Mutating a minibinder against a Paraburkholderia OB-fold protein

The target was a putative OB-fold protein from Paraburkholderia.

Target sequence: MSHVIPDSIERPVWAIPGSIVYASDGSPRVMAGVCRHCGQSVFPPPKVCPACWEETIDKIEVPSTGTVYTYSVVHSGRAGWKTPYVLAFVDFKERNVRVAGIVQCPEGWRPELDSIVRVGTGIVCNDANGEPVYAHCFLPE

Starting minibinder: MSYLATKVLRDKEIEISLEDDRVIITVYDKDNNIIDEDYLVDLDEFFFKDDAYYFLDINLFDK

The two are predicted to dock like this:
Amino acid sequence: MSHVIPDSIERPVWAIPGSIVYASDGSPRVMAGVCRHCGQSVFPPPKVCPACWEETIDKIEVPSTGTVYTYSVVHSGRAGWKTPYVLAFVDFKERNVRVAGIVQCPEGWRPELDSIVRVGTGIVCNDANGEPVYAHCFLPE
Amino acid sequence: MSYLATKVLRDKEIEISLEDDRVIITVYDKDNNIIDEDYLVDLDEFFFKDDAYYFLDINLFDK
């Protein structure tokens, strides 16, 4: 494997401001992409389909709950980020898409593989200026 | 010994820790047996790779 080292710490690619919509029941939903040509789902929604290399991505909302596929518990992270924090990949099987995000863990709770989590919103990190970043997060069901 | 991060995968667990200014990467199978161990002498290389934020969750170890 080649050693690719990022030049600087940047905002996480999954913490896109304004990518959350609210369903009629008031629940927050993440916007993913689906290619109308090949049917591939992807998050975050790109301009160009990574399989077709065409501008065929439509935005779709994912359901309010998903299942944890993998996760990390970080005890020593980026400066200014509160630790420990939990970052997970969550599967939304109805849309065949995997979404990364921060898991907001109540005291004494940690996700397990295949845990059901629900989509929330909140402050998930700080930007380079120390200002809070609002994005989607995951909560215990 | 300080634990920096733990990544839980479907078939293994990766523990990243710090001891005496060395970063130790330990890979466990699902029965908690160590199946690989390596170390980095450059702590800045670990944090520069953004391992705890993005690389850990995009399968930095893709084998």

All structures and binding outcomes here were computed, and none was measured in an experiment.

The first variant changed threonine 6 to arginine, phenylalanine 55 to leucine and leucine 60 to proline, and it ranked worse than the starting sequence. No reliable complex was predicted. Binder Thr6 had shared backbone hydrogen bonding with target Val73, while the other positions had no consistent contact. Proline may have disrupted the binder's helix.

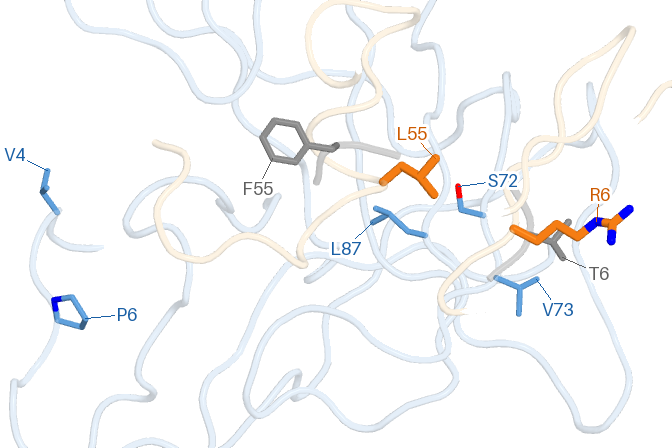
Threonine 6 to arginine and phenylalanine 55 to leucine near target Ser72, Val73 and Leu87, with old side chains gray, new ones orange and target residues blue. Each close-up shows one of several predicted models, with close polar atoms joined by dashes; only those that persist from model to model count as bonds in the text.

Combining leucine 9 to glutamine, phenylalanine 48 to histidine and aspartate 57 to phenylalanine ranked far worse. The binder's placement became uncertain. Its original residues had rested against target Thr70, Ile5/Pro6 and Phe89, respectively, so polar replacements at 9 and 48 may have weakened nonpolar contacts.

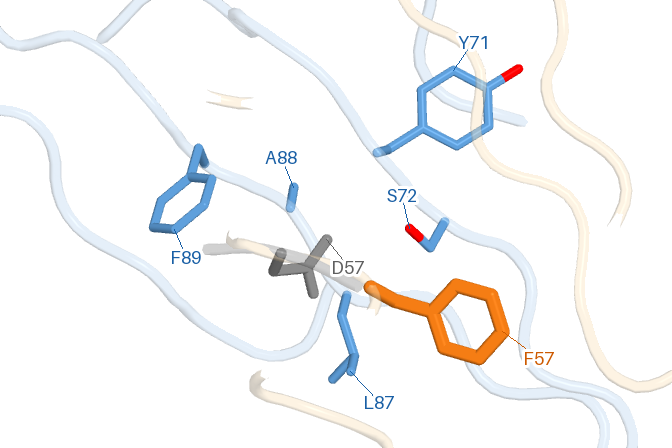
Aspartate 57 to phenylalanine near target Tyr71, Leu87 and Phe89.

With tyrosine 3 to tryptophan, lysine 7 to leucine, leucine 9 to isoleucine and leucine 60 to glutamine, the design ranked far lower. Binder Tyr3 had grazed target His75, Lys7 had met Ser72, and Leu9 had met Thr70. Without a trustworthy new model, the cause stayed unclear.

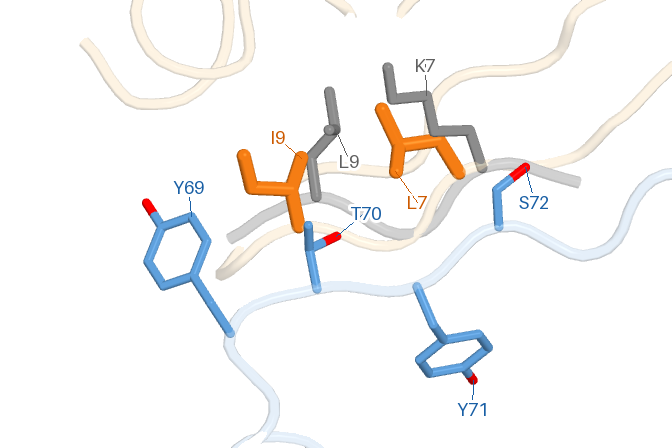
Leucine 9 to isoleucine and lysine 7 to leucine beside target Tyr69 through Ser72.

Leucine 4 to methionine plus valine 8 to alanine ranked far worse. Both sat in the binder's first strand, where Leu4 had hydrogen-bonded to the backbone of target His75 and Ser76, and Val8 to that of Tyr71. Val8 had also nestled against target Tyr71 and Leu113. Alanine covers less surface and favors strands less, which may explain why no dependable complex emerged.

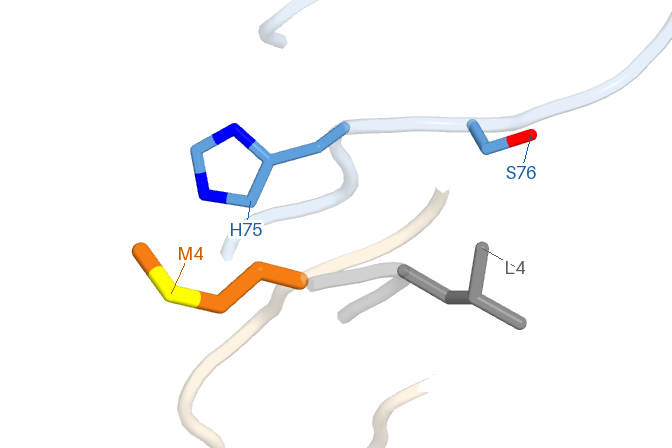
Leucine 4 to methionine, overlaid on the earlier pose, with target His75 and Ser76.

A variant carrying phenylalanine 48 to lysine, aspartate 50 to proline and aspartate 57 to arginine ranked lower. Its docking was unresolved. Binder Phe48 had covered target Ile5 and Pro6, Asp50 had brushed Arg78, and Asp57 had touched Phe89. Placing lysine against a nonpolar patch was one plausible cost.

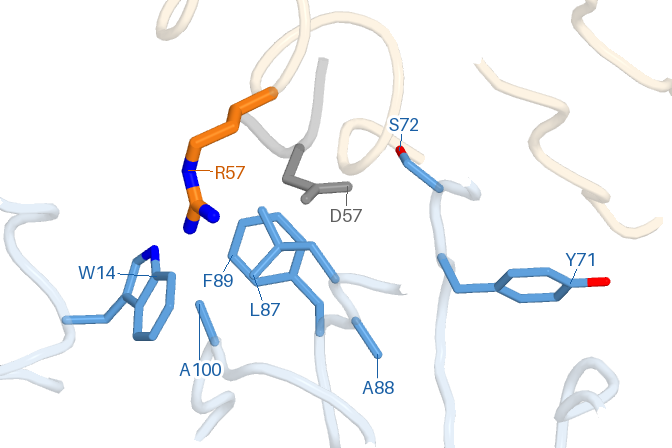
Aspartate 57 to arginine, overlaid on the earlier pose, near target Trp14, Leu87 and Phe89.

Next came leucine 4 to isoleucine, alanine 5 to glycine, lysine 7 to methionine and arginine 10 to lysine, which together ranked far worse. No convincing arrangement was found. Binder Ala5 had contacted target Val74, and glycine may have loosened the strand. Binder Arg10 had formed a salt bridge with target Asp114 and a hydrogen bond to the Tyr69 backbone. Lysine keeps the charge but lacks arginine's broad hydrogen-bonding group.

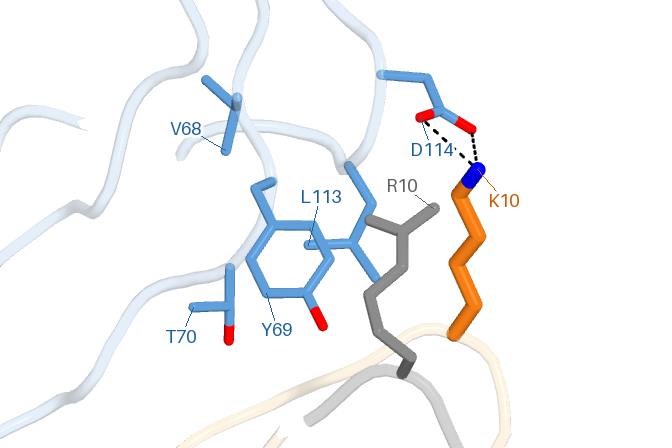
Arginine 10 to lysine near target Tyr69, Leu113 and Asp114.

Changing phenylalanine 47 to tyrosine, alanine 52 to valine, tyrosine 53 to tryptophan and aspartate 62 to glutamate ranked worse. Binder Phe47 had lain against target Ser76, and Tyr53 against Gly77 and Arg78. Larger rings might have crowded that loop, but the new model was too uncertain to tell.

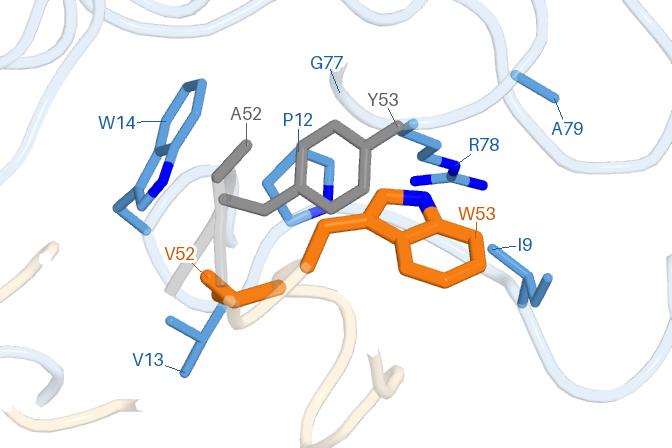
Tyrosine 53 to tryptophan and alanine 52 to valine near target Val13, Gly77 and Arg78.

The set of leucine 4 to lysine, alanine 5 to methionine and tyrosine 53 to glutamate ranked far lower. These binder positions had lined the target from Val74 to Arg78. Glutamate might seem a natural partner for that arginine, but it removed an aromatic surface, and no credible complex resulted.

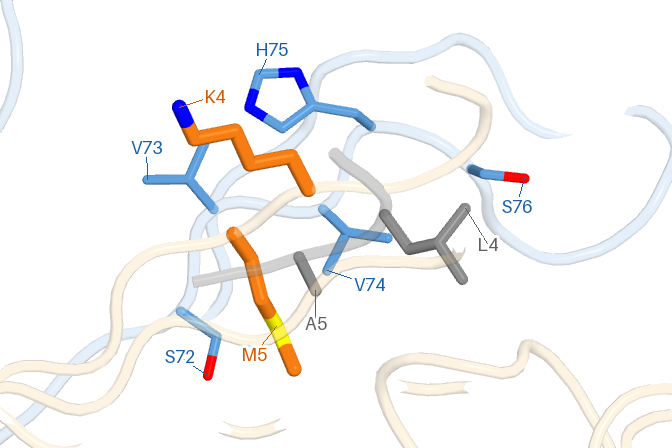
Leucine 4 to lysine and alanine 5 to methionine, overlaid on the earlier pose, along target Ser72 through Ser76.

Isoleucine 58 to serine with lysine 63 to arginine ranked better and became the parent sequence. The binder shifted on the target, yet neither position, in the helix and tail respectively, made consistent contact before or after. The contacts did not explain the gain.

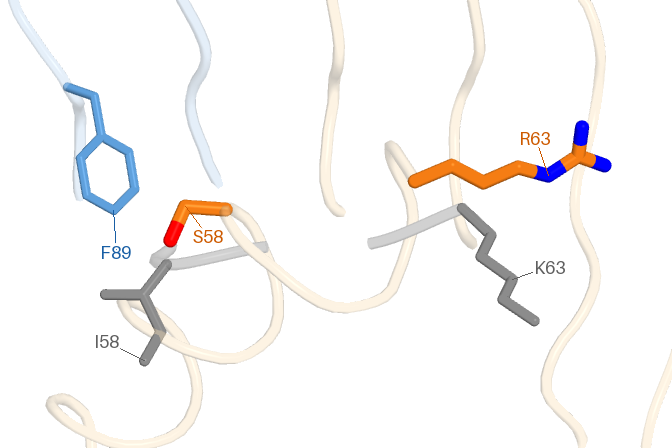
Lysine 63 to arginine and isoleucine 58 to serine, shown with target Phe89.

On that parent, lysine 7 to glutamate, arginine 10 to glutamine, aspartate 42 to asparagine and aspartate 51 to phenylalanine ranked far worse. The binder had no dependable placement. Of these residues, only Arg10 had been firmly engaged, and neutral glutamine could not reproduce its salt bridge with target Asp114, making it a reasonable suspect.

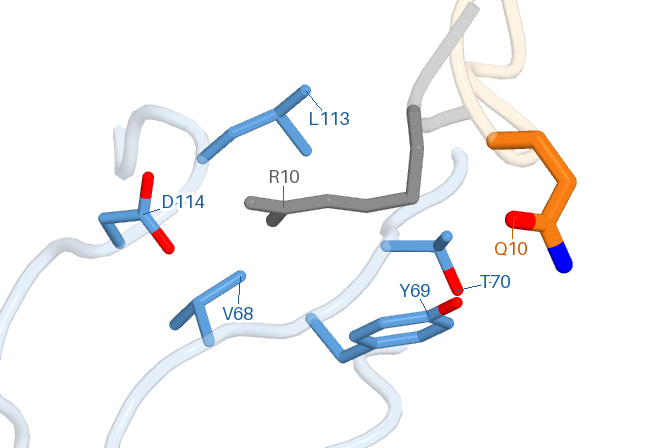
Arginine 10 to glutamine, overlaid on the earlier pose, near target Tyr69, Leu113 and Asp114.

Tyrosine 3 to glutamate, lysine 7 to isoleucine, tyrosine 54 to phenylalanine and aspartate 57 to lysine together ranked higher, giving a new parent sequence. The binder adopted a different pose. Its Tyr54 had only skimmed target Val13, whereas Phe54 settled among Trp14, Leu87, Phe89 and Ala100. Removing the hydroxyl plausibly suited this hydrophobic patch, though no variant isolated that mutation. Binder Glu3 met target His75 more fully, Ile7 stayed marginal, and Lys57 lost the faint contact with target Phe89.

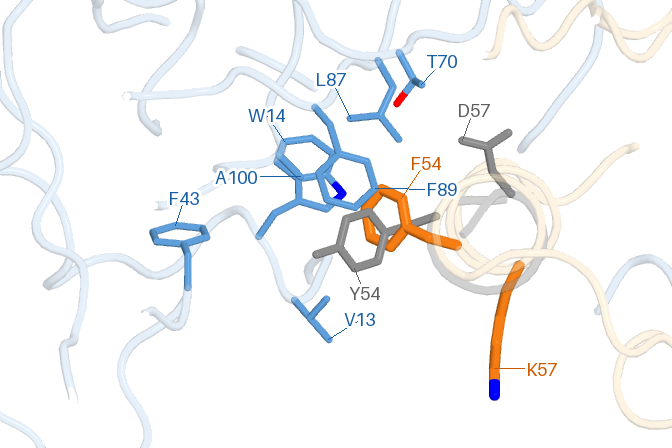
Tyrosine 54 to phenylalanine and aspartate 57 to lysine near target Trp14, Leu87, Phe89 and Ala100.

The combination of aspartate 44 to arginine, leucine 60 to phenylalanine and phenylalanine 61 to leucine ranked lower. Binder Leu60 had contacted target Pro6 and Arg78, with backbone hydrogen bonding to the latter, but Phe60 merely grazed Ser76 and Gly77. Binder position 61 lost target Ile5, Phe54 lost Trp14, and position 44 stayed unengaged. Those losses apparently outweighed a contact gained between binder Arg10 and target Leu113.

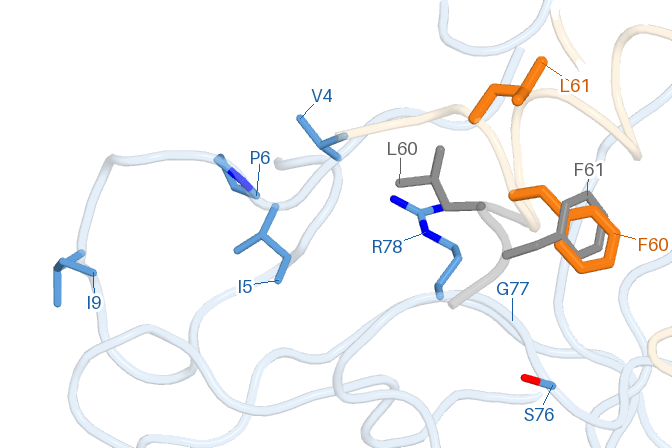
Leucine 60 to phenylalanine and phenylalanine 61 to leucine near target Ile5, Pro6 and Arg78.

Glutamate 37 to isoleucine, leucine 56 to isoleucine and leucine 60 to phenylalanine ranked better and were carried forward. Neither isoleucine consistently touched the target. Binder Phe60 traded leucine's contacts for target Val4, while target Arg78 gained a hydrogen bond to the backbone of binder Phe61 and a salt bridge with binder Asp62. The effect of Phe60 thus seemed to depend on its accompanying residues, perhaps including the retained Phe61.

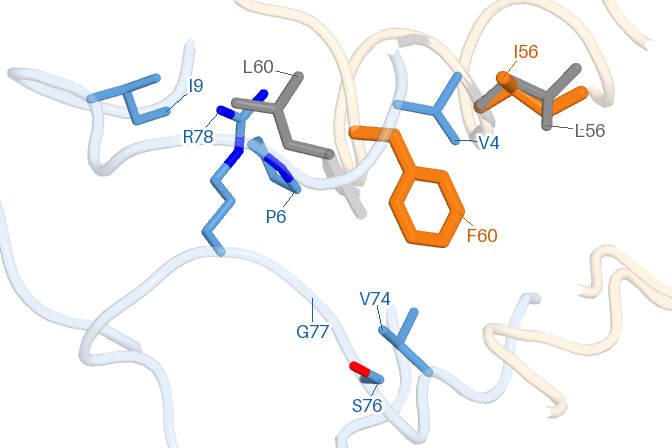
Leucine 60 to phenylalanine and leucine 56 to isoleucine near target Val4, Pro6 and Arg78.

Introducing threonine 6 to asparagine, phenylalanine 55 to arginine, serine 58 to threonine and asparagine 59 to serine ranked far worse. No reliable complex remained. In the parent sequence, binder Phe55 had come to lie across target Thr70 to Ser72 and Leu87 to Phe89, a largely nonpolar surface probably unsuited to a charge. Binder Asn59 had hydrogen-bonded to target Ser72 and Tyr85, which shorter serine might not reach. The backbone bonds from binder Thr6 to target Val73 and binder Ser58 to target Arg78 were also at stake.

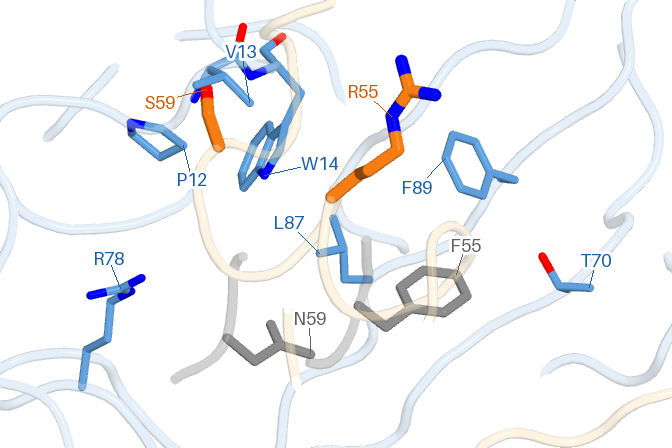
Phenylalanine 55 to arginine and asparagine 59 to serine, overlaid on the earlier pose, near target Thr70, Arg78, Leu87 and Phe89.

Glutamate 3 to proline, leucine 40 to tryptophan and phenylalanine 55 to leucine ranked far lower. Binder Leu55 kept only target Tyr71, Leu87 and Phe89, suggesting that hydrophobicity alone could not replace the broad ring. Binder Pro3 scarcely reached target His75, and Trp40 stayed unengaged. Although binder Ile7 gained target Ser72, Asp51 stopped resting on Thr70 and Lys57 lost its backbone bond to Arg78.

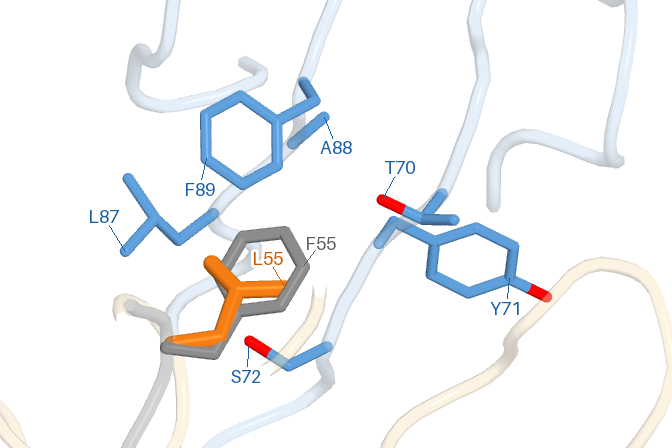
Phenylalanine 55 to leucine among target Tyr71, Leu87 and Phe89.

With glutamate 3 to lysine, phenylalanine 54 to tyrosine, phenylalanine 55 to isoleucine and phenylalanine 60 to leucine, the variant ranked worse. Binder Lys3 still met target His75, but the pose shifted and none of the phenylalanine replacements held consistent contact. Binder Asp51 and Lys57 also lost their hydrogen bonds to target Thr70 and Arg78, suggesting that the helix had slipped from its seat.

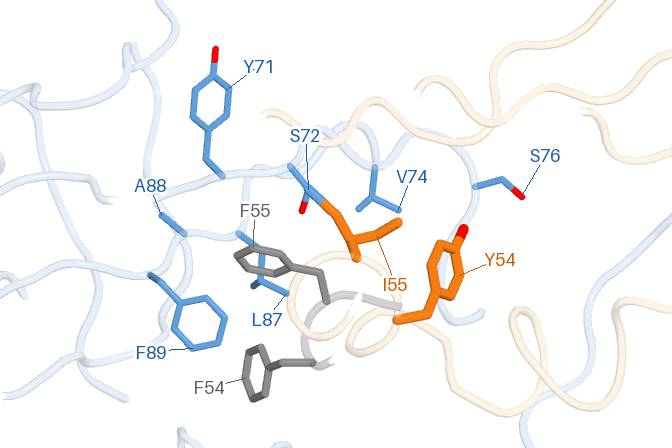
Phenylalanine 55 to isoleucine and phenylalanine 54 to tyrosine near target Tyr71, Leu87 and Phe89.

Pairing asparagine 32 to glycine with phenylalanine 55 to valine ranked far worse. The pose shifted, and binder Val55 met target Arg78 instead of the ring's former patch. Binder Asp51 lost target Phe89 and most of its hold on Thr70, gaining only a backbone bond there. Since binder position 32 stayed out of contact, the smaller side chain at 55 was the likelier cause.

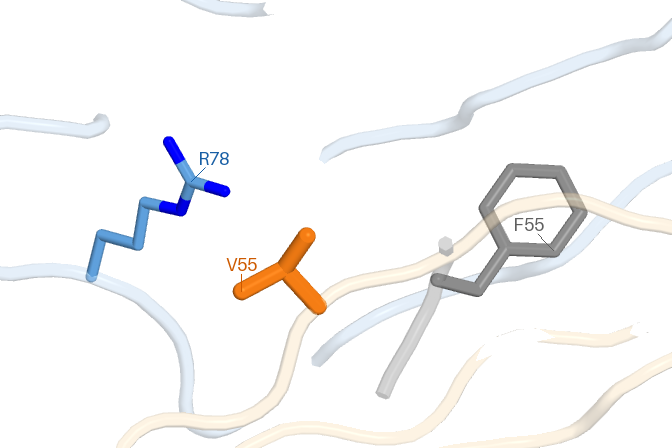
Phenylalanine 55 to valine, with the old binder overlaid on the new pose, beside target Arg78.

The best design was the parent sequence that incorporated glutamate 37 to isoleucine, leucine 56 to isoleucine and leucine 60 to phenylalanine. It retained Glu3, Ile7, Phe54, Lys57, Ser58 and Arg63 from earlier rounds and ranked far better than the start, with a confidently predicted interface.

Final sequence: MSELATIVLRDKEIEISLEDDRVIITVYDKDNNIIDIDYLVDLDEFFFKDDAYFFIKSNFFDR

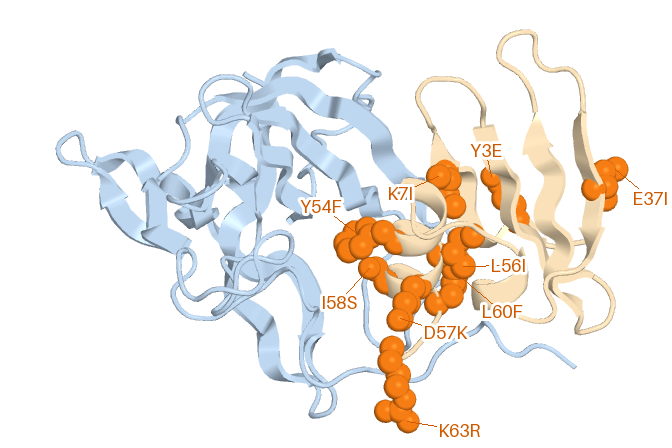
The final complex, with the target pale blue, the binder pale orange and side chains that differ from the start as orange spheres.

The predictions favored a binder strand paired along target Tyr71 to Ser76, with nonpolar Val8 against target Tyr71 and Leu113, followed by Arg10 reaching target Asp114. On the binder's helix, they favored phenylalanines at 54 and 55 over the target's Leu87/Phe89 patch, flanked by polar Asp51 and Asn59 bonding to target Thr70 and Ser72/Tyr85. Binder Phe60 and Phe61 covered target Val4, while nearby backbone groups and acidic Asp62 held target Arg78.

Because mutations came in groups, these preferences remained inferences. The changes to avoid, by these predictions, were smaller or charged side chains at binder position 55, replacement of Arg10, and weakening of the first strand with glycine or a smaller residue at position 8.